Student: The target is an ESAT-6-like protein from Bacillota, and this sequence may be only one domain of it. The starting binder is a small protein of 83 residues.
Target: MANMSNIDSEQINSAVHQLDEIVAAIANQVARVKEAVAALDKGWVSGVKTEFMSRCQRDEEAMQEMLEQFREISLQLKETAADFDKTENEILSDVSALR
Starting binder: DDDDDDEDFEEFEEEAEELIEAMEELLEKLAKLAKFNPELAKRYKERFKSLAEFIKDEKNAVKYLRKIQKAMRDMAKKKKKKR

This is the structural model for those sequences.
Amino acid sequence: MANMSNIDSEQINSAVHQLDEIVAAIANQVARVKEAVAALDKGWVSGVKTEFMSRCQRDEEAMQEMLEQFREISLQLKETAADFDKTENEILSDVSALR
Amino acid sequence: DDDDDDEDFEEFEEEAEELIEAMEELLEKLAKLAKFNPELAKRYKERFKSLAEFIKDEKNAVKYLRKIQKAMRDMAKKKKKKR
Repeated sequence: MANMSNIDSEQINSAVHQLDEIVAAIANQVARVKEAVAALDKGWVSGVKTEFMSRCQRDEEAMQEMLEQFREISLQLKETAADFDKTENEILSDVSALR
Repeated sequence: DDDDDDEDFEEFEEEAEELIEAMEELLEKLAKLAKFNPELAKRYKERFKSLAEFIKDEKNAVKYLRKIQKAMRDMAKKKKKKR
């Protein structure tokens, strides 16, 4: 039958797990890119090096801020799942009391 | 030893492309969540747009580095011929 509810607490918690995994993978990959930039910095002789290294630094800072924002989303999604379960239990309790 | 610079450029490009792919996977997963829950789409709209714009900018950064690397290799070849 049609899926009228787009997401429930179990689906949200599964999404939180996947989100946390990919955010951690991105953080690890940022560290690997930082190591590669350091290698470039050591061996590179060019007038444009300073501009490129400055961009790499700004990009790393922006990525760290973005990762923190997505970690916050993960926490807010987990709280949403908990609120959904609490509301569902309150409805079930109210229905049971009416019978 | 003089070829170490080319390997460092190639390593950076590889690692940056893997970062871009990971960010694209994140965006894909967020899009799936938004499809199933429109309230999440409204709540986090600006963060999704920021991620998409950042991915575009990182792709352009990799293209820019490739142009720099090519220019440096071409200059090095001209210096070797011009003696």
What sort of target is this, and where does the binder sit?

Tutor: ESAT-6-like proteins are small, helical and often linked to specialized bacterial secretion. The modelled site is mostly helix surface. One greasy stretch includes Leu19, Ile22, Ile26, Val30 and Val33, and another includes Phe52, Met63, Met66, Phe70, Ile73 and Leu77. A loop carries Lys42 and Trp44, and charged residues such as Arg32, Arg55 and Asp59 lie among the greasy ones. The binder lays two helices against this surface. All of this, structures and effects alike, comes from computer predictions, and no experiment has checked it.

Student: Step 1 is N37F + I68V. Binder residue 37 is in the loop between the helices, and 68 is on helix 2. What happens?

Tutor: Predicted binding is stronger, so both swaps are carried forward. Asn37 only grazes target Ile7, whereas Phe37 rests against Ile7 and Ile12. Val68 keeps Ile68's contacts with target Trp44 and Val48. A greasy ring probably suits those isoleucines better than a polar amide, though the swaps arrive together and their shares can't be separated.

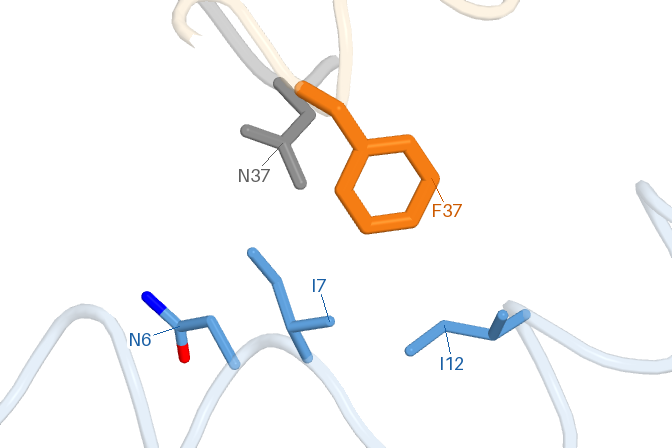
Close-up of N37F with target residues Asn6, Ile7 and Ile12; the old side chain is gray, the new one orange and the target's residues blue. Only one of the repeated predictions is pictured each time, with dashes for its possible hydrogen bonds; the description keeps to bonds found in a majority of the models.

Student: Step 2 puts two positive charges on helix 1, L26R + L30K. What do those leucines do beforehand?

Tutor: Predicted binding is far weaker with the new pair, and the best design so far stays as it was. Leu26 nestles against target Ile22, Ile26 and Phe70, and Leu30 also meets Phe70. With Arg26 and Lys30 the model finds no reliable placement for the binder, so there are no new contacts to read. A likely reason is that charged side chains are poor company for such a greasy patch.

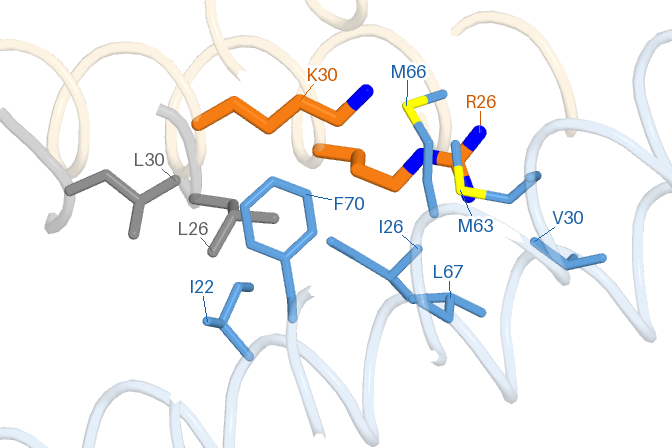
Close-up of L26R + L30K, laid onto the earlier design's pose, with target residues Ile22, Ile26, Val30, Met63, Met66, Leu67 and Phe70.

Student: Step 3 is E15N + F48K, one swap on each helix. How does it compare?

Tutor: It gives weaker predicted binding and is not kept. Glu15 forms a salt bridge with target Arg32, hydrogen-bonds to Gln29 and packs against Arg32 and Val33. Asn15 instead hydrogen-bonds to the backbone of target Ala39 and touches Ala39 and Leu40, in a different pose. Phe48 sits on target Phe70, while Lys48 has no consistent contact. Losing a negative charge near Arg32 and an aromatic ring near Phe70 could both hurt, but the pair doesn't show which matters more.

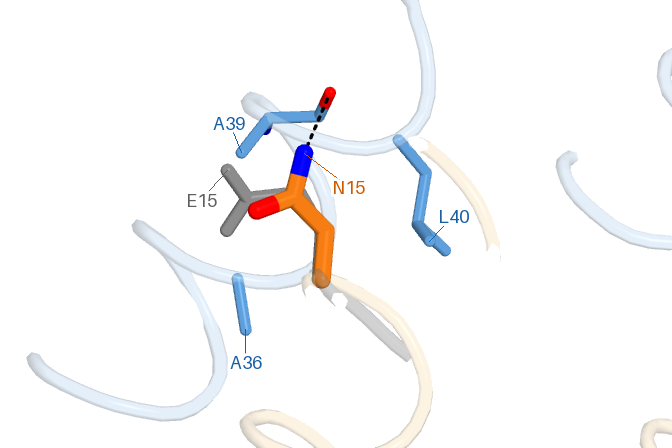
Close-up of E15N, with the old binder laid onto the new pose, and target residues Ala36, Ala39 and Leu40.

Student: In step 4 the swaps are E18D on helix 1 and F54H on helix 2. What changes near them?

Tutor: Predicted binding is stronger, and the two swaps join the best design so far. Asp18 still packs on target Gln29, as Glu18 does. Phe54 leans on target Asp59, Met63 and Met66; His54 gives up the methionines but keeps Asp59 and adds a hydrogen bond to it. Elsewhere, binder Arg47 gains a hydrogen bond to target Gln69. Histidine, being polar as well as aromatic, may suit an acidic neighbor better than phenylalanine, although E18D came along too.

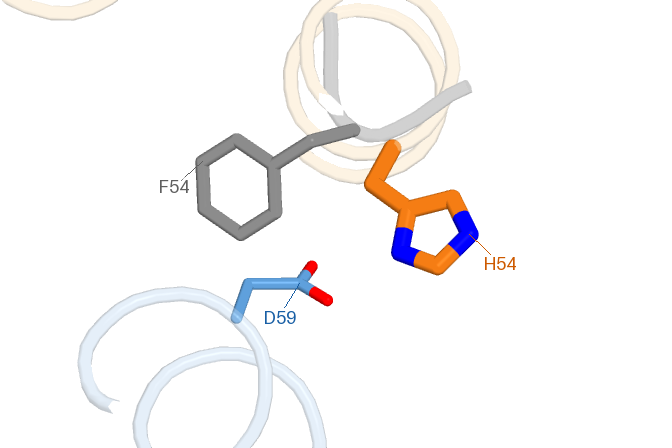
Close-up of F54H, with the old binder laid onto the new pose, and target residue Asp59.

Student: Step 5 returns to residue 26 with L26I, joined by P38I at the start of helix 2. Isoleucine is as greasy as leucine, so what does the model say?

Tutor: Far weaker predicted binding, and neither swap is kept. Leu26 still covers target Ile22, Ile26 and Phe70 beforehand, while Pro38 has no consistent contact. The model again fails to settle on a trustworthy pose, so the contacts can't explain the drop. If Ile26 is to blame, side-chain shape may matter here as well as greasiness, but P38I could also contribute.

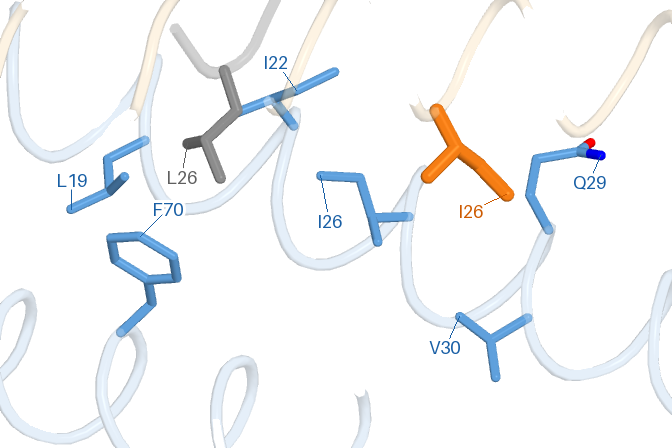
Close-up of L26I, laid onto the earlier design's pose, with target residues Leu19, Ile22, Ile26, Gln29, Val30 and Phe70.

Student: Step 6 tries L30K again, now with I55L on helix 2. Does the different partner matter?

Tutor: Predicted binding is far weaker here too, so the best design so far is unchanged. Leu30 touches target Phe70 and Ile55 touches Met63 before the swaps; afterwards no placement is reliable. Ile55 to Leu is a mild change, so a charge facing Phe70 is the likelier problem. Still, Lys30 has never been tried alone.

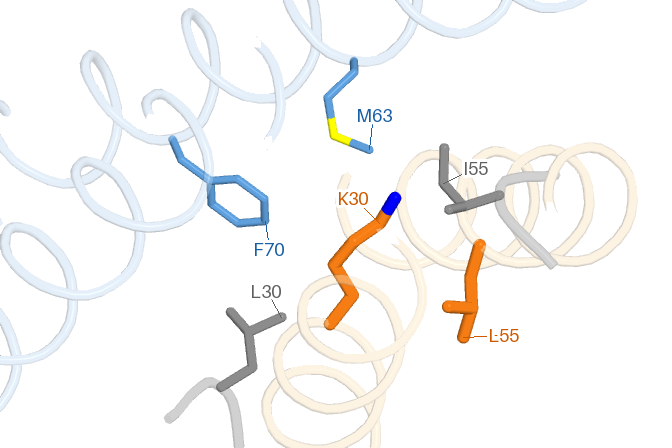
Close-up of L30K + I55L, laid onto the earlier design's pose, with target residues Met63 and Phe70.

Student: For step 7 we stay on helix 1 with E11N + E15D. What becomes of the contacts around Arg32?

Tutor: Predicted binding is about the same, and the swaps are not carried forward. Asp15 loses Glu15's hydrogen bonds to target Gln29 but still packs on Arg32 and Val33, with a salt bridge to Arg32. Glu11 only brushes target Ala36, and Asn11 has no consistent contact. Keeping an acid beside Arg32 may be what preserves the result.

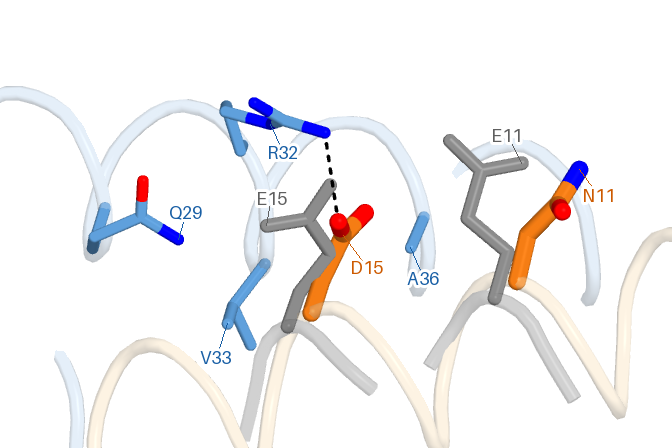
Close-up of E15D + E11N with target residues Gln29, Arg32, Val33 and Ala36.

Student: Step 8 is E39G + L65I, both on helix 2. What do they do?

Tutor: No real change in predicted binding, so the earlier residues stay. Residue 39 has no consistent target contact as either Glu or Gly. Leu65 spreads over target Trp44, Val48, Lys49 and Phe52, whereas Ile65 keeps only Trp44. Binder Phe9 picks up Gly43 and Trp44, and Phe48 picks up Met63, which may offset some of the loss.

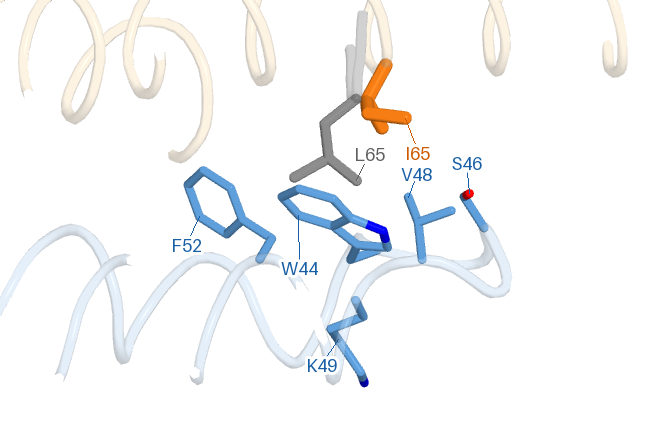
Close-up of L65I with target residues Trp44, Ser46, Val48, Lys49 and Phe52.

Student: Step 9 changes the loop and helix 2 together, F37I + L51Y. How does the interface respond?

Tutor: It responds badly: predicted binding is far weaker, and the best design so far stands. Phe37 rests on target Leu77, and Ile37 moves to Ile12. Leu51 fits against target Ala62, Met63 and Met66, while Tyr51 meets Met66 and Phe70. The whole binder shifts, and Arg47 loses its contacts with Met66 and Gln69 while gaining a salt bridge to Glu72. Tyrosine's extra bulk may be hard to fit where leucine was, but the loss of Phe37 is mixed into the same result.

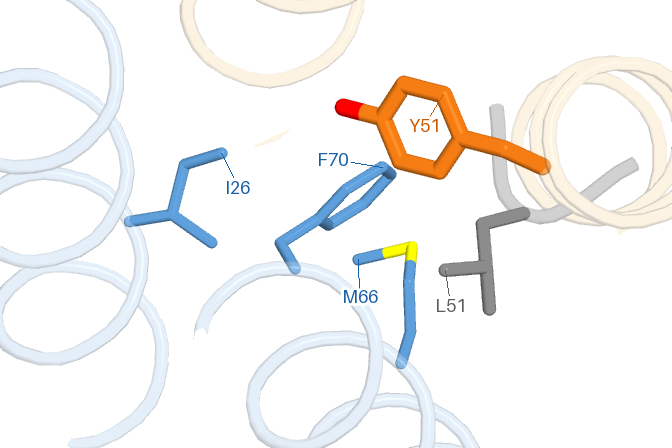
Close-up of L51Y, with the old binder laid onto the new pose, and target residues Ile26, Met66 and Phe70.

Student: Step 10 is D18E + L33F on helix 1, so residue 18 goes back to Glu. Does that matter?

Tutor: Hardly; predicted binding is about the same, and Asp18 and Leu33 remain. Either acid at 18 packs on target Gln29. Leu33 touches target Ala15 and Leu77, and Phe33 touches Ala15 and Leu19, while binder Phe36 picks up Leu77. One greasy side chain replacing another probably keeps this area satisfied.

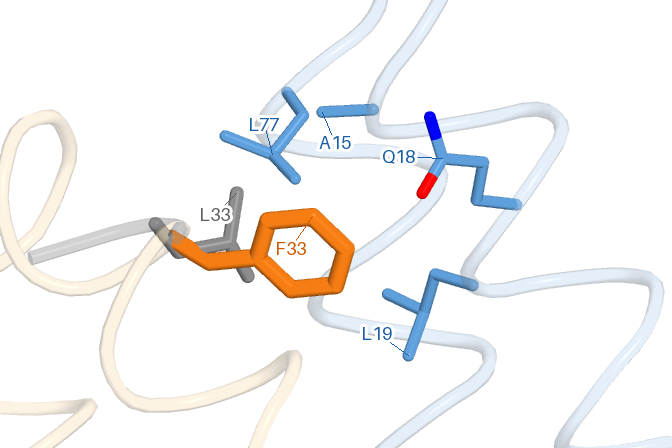
Close-up of L33F with target residues Ala15, Gln18, Leu19 and Leu77.

Student: Step 11 shrinks two helix 1 side chains, E11A + F36T. What is the effect?

Tutor: The predictions show little difference in binding, and the swaps are dropped. Ala11 makes no consistent contact, much like the barely engaged Glu11. Phe36 lies on target Gln11 and Ile12, whereas Thr36 touches Ile7. New salt bridges from binder Asp8 to Lys42 and from Arg47 to Glu65 may compensate for the smaller side chain at 36.

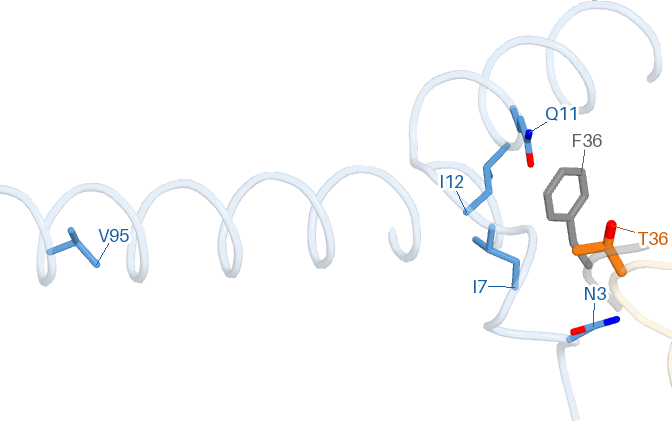
Close-up of F36T with target residues Asn3, Ile7, Gln11, Ile12 and Val95.

Student: Step 12 is Y44L + D74E on helix 2. Tyr44 looks well engaged, so what does leucine do there?

Tutor: Predicted binding is stronger, and both swaps enter the best design so far. Tyr44 packs on target Gln69, Phe70 and Ile73, but Leu44 keeps only Phe70. Residue 74 has no consistent contact before or after. The contact list therefore doesn't explain the gain. Leucine may simply suit a greasy neighbor like Phe70 without tyrosine's polar hydroxyl.

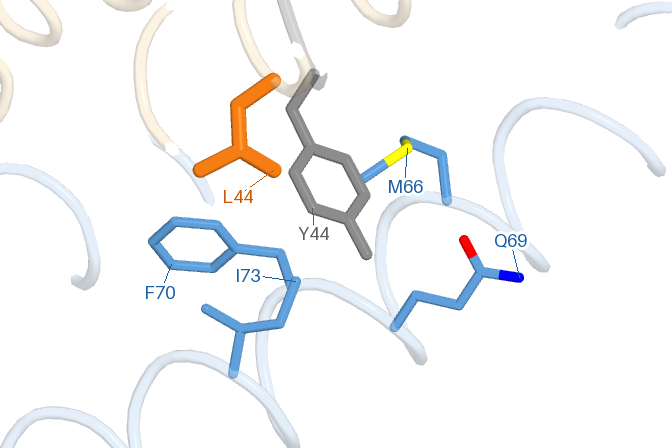
Close-up of Y44L with target residues Met66, Gln69, Phe70 and Ile73.

Student: Step 13 enlarges two neighbors on helix 2, A61L + V62L. Do they reach more of the target?

Tutor: Slightly more, yet predicted binding is weaker and the swaps are left out. Ala61 and Val62 both touch target Phe52. Leu61 keeps that and adds Arg55, while Leu62 touches Phe52 as before. The contacts don't account for the drop; crowding from the added bulk is one possibility.

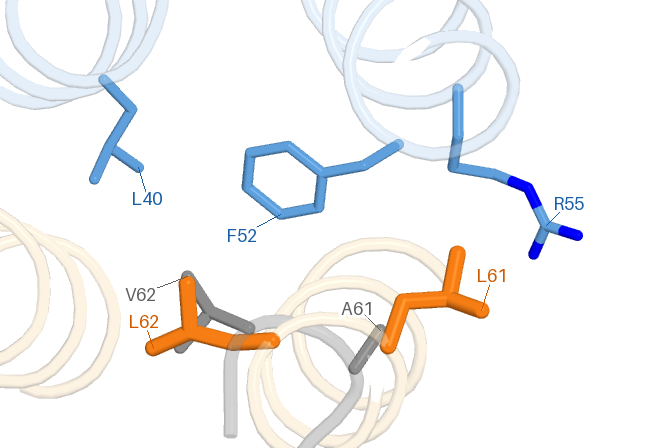
Close-up of A61L + V62L with target residues Leu40, Phe52 and Arg55.

Student: In step 14, E58D + Q69Y also fall on helix 2. What happens around Arg55 and Trp44?

Tutor: Predicted binding stays level, and the best design so far does too. Glu58 packs on target Arg55, Cys56 and Asp59; Asp58 forms a salt bridge with Arg55 and still touches Cys56. Both acids sit uncomfortably near the like-charged Asp59. Gln69 packs on target Trp44, and Tyr69 adds Lys42. Retaining the acid near Arg55 may help explain the even result.

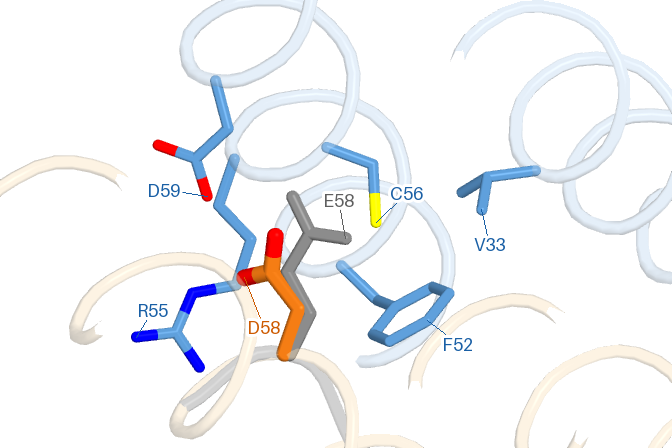
Close-up of E58D with target residues Val33, Phe52, Arg55, Cys56 and Asp59.

Student: Step 15 combines L40I with H54E, so an acid now faces target Asp59. How does it fare?

Tutor: Predicted binding is far weaker, and neither swap is kept. His54 packs on and hydrogen-bonds to Asp59, but Glu54 just brings a second negative charge close to it. Binder Leu40 sits on target Ile73 and Leu77, while Ile40 scarcely reaches Ile73. The binder also shifts, costing Leu19 and Met23 their contacts with target Ile26. Charge repulsion is a plausible cause, but the weaker contact at 40 may share the blame.

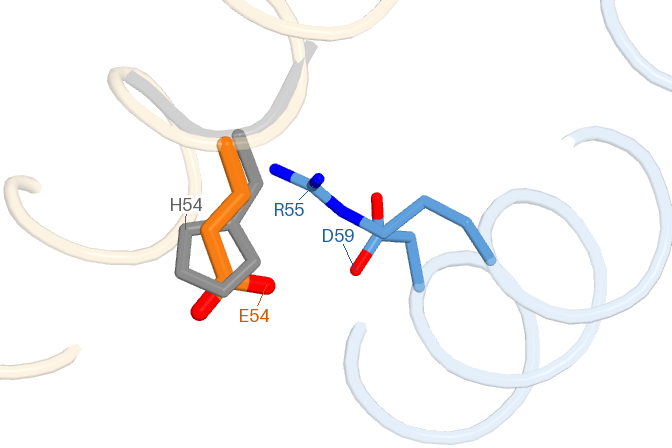
Close-up of H54E with target residues Arg55 and Asp59.

Student: Step 16 is R47L + L51T, which makes 47 greasy and 51 smaller and more polar. What follows?

Tutor: Far weaker predicted binding follows, and the best design so far keeps Arg47 and Leu51. Arg47 packs on target Met66 and hydrogen-bonds to Gln69; Leu47 packs on Gln69 and Phe70 without that bond. Leu51 touches Ala62, Met63 and Met66, but Thr51 holds only Met66. Threonine probably fills this greasy spot poorly, though the lost hydrogen bond at 47 could matter as well.

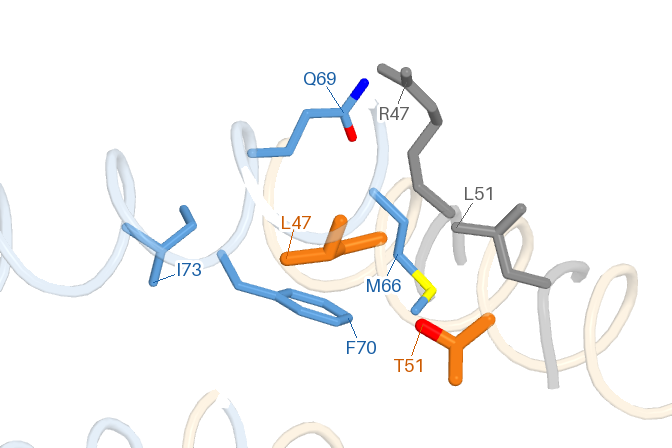
Close-up of R47L + L51T, with the old binder laid onto the new pose, and target residues Met66, Gln69, Phe70 and Ile73.

Student: Step 17 is L19R + K29Y on helix 1. Can Arg19 find partners of its own?

Tutor: It can, but predicted binding is far weaker and the swaps are rejected. Leu19 packs on target Ile26, Gln29, Val30 and Val33. In a different pose, Arg19 forms a salt bridge with Asp59, and its side chain hydrogen-bonds to the backbone of Cys56. Lys29 leaves target Ile22, and Tyr29 touches Ala25 and Gln29. The new polar contacts apparently don't repay the loss of the original greasy fit, though K29Y may also play a part.

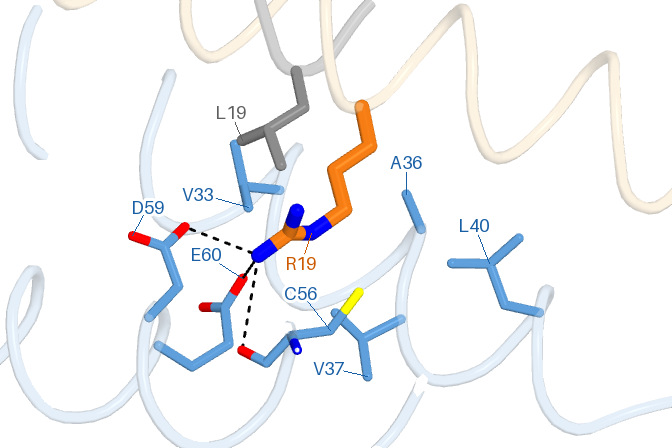
Close-up of L19R, with the old binder laid onto the new pose, and target residues Val33, Ala36, Val37, Leu40, Cys56, Asp59 and Glu60.

Student: That was the last step. Which design comes out on top?

Tutor: The one left by step 12, carrying N37F + I68V + E18D + F54H + Y44L + D74E. Its predicted binding is far stronger than the starting binder's.
Final binder: DDDDDDEDFEEFEEEAEDLIEAMEELLEKLAKLAKFFPELAKRLKERFKSLAEHIKDEKNAVKYLRKVQKAMREMAKKKKKKR

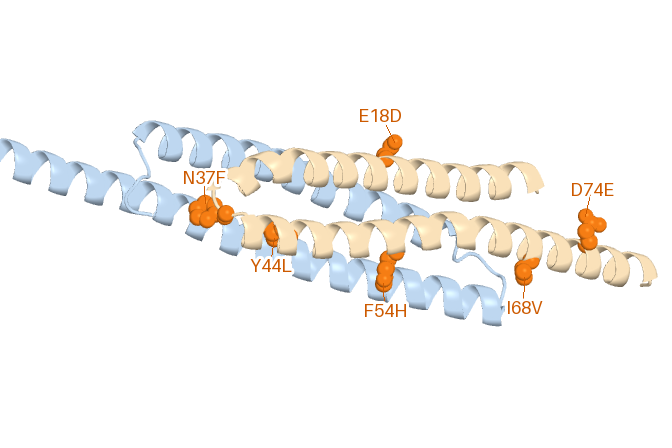
The whole final complex, with the target pale blue, the binder pale orange and the side chains that differ from the start shown as orange spheres.

Student: So what does this target want from a binder?

Tutor: Above all, the predictions favor a greasy core built on leucines. On helix 1, Leu19, Leu26 and Leu30 face the target's greasy helices; on helix 2, Leu40 and Leu51 do the same. Every replacement tried at these five goes with far weaker predicted binding, though always alongside another swap. Avoid charges at 19, 26 and 30, and don't assume isoleucine can stand in for leucine at 26 or 40.

Around that core, the favored choices are Phe at 37, near Ile12 and Leu77, and Leu at 44, against Phe70. Positions 33, 36 and 65 look more forgiving, since L33F, F36T and L65I each leave predicted binding about level in their pairs. At 61 and 62, the smaller Ala and Val look safer than two leucines.

Polar side chains pay where they have a partner. An acid at 15 suits Arg32, and either acid seems to serve at 58, near Arg55. His54 suits Asp59, where a glutamate is best avoided. Arg47, which bonds to Gln69, is worth keeping, though its own share is untested. Because the swaps came in pairs, these are leanings to test one at a time, not settled rules.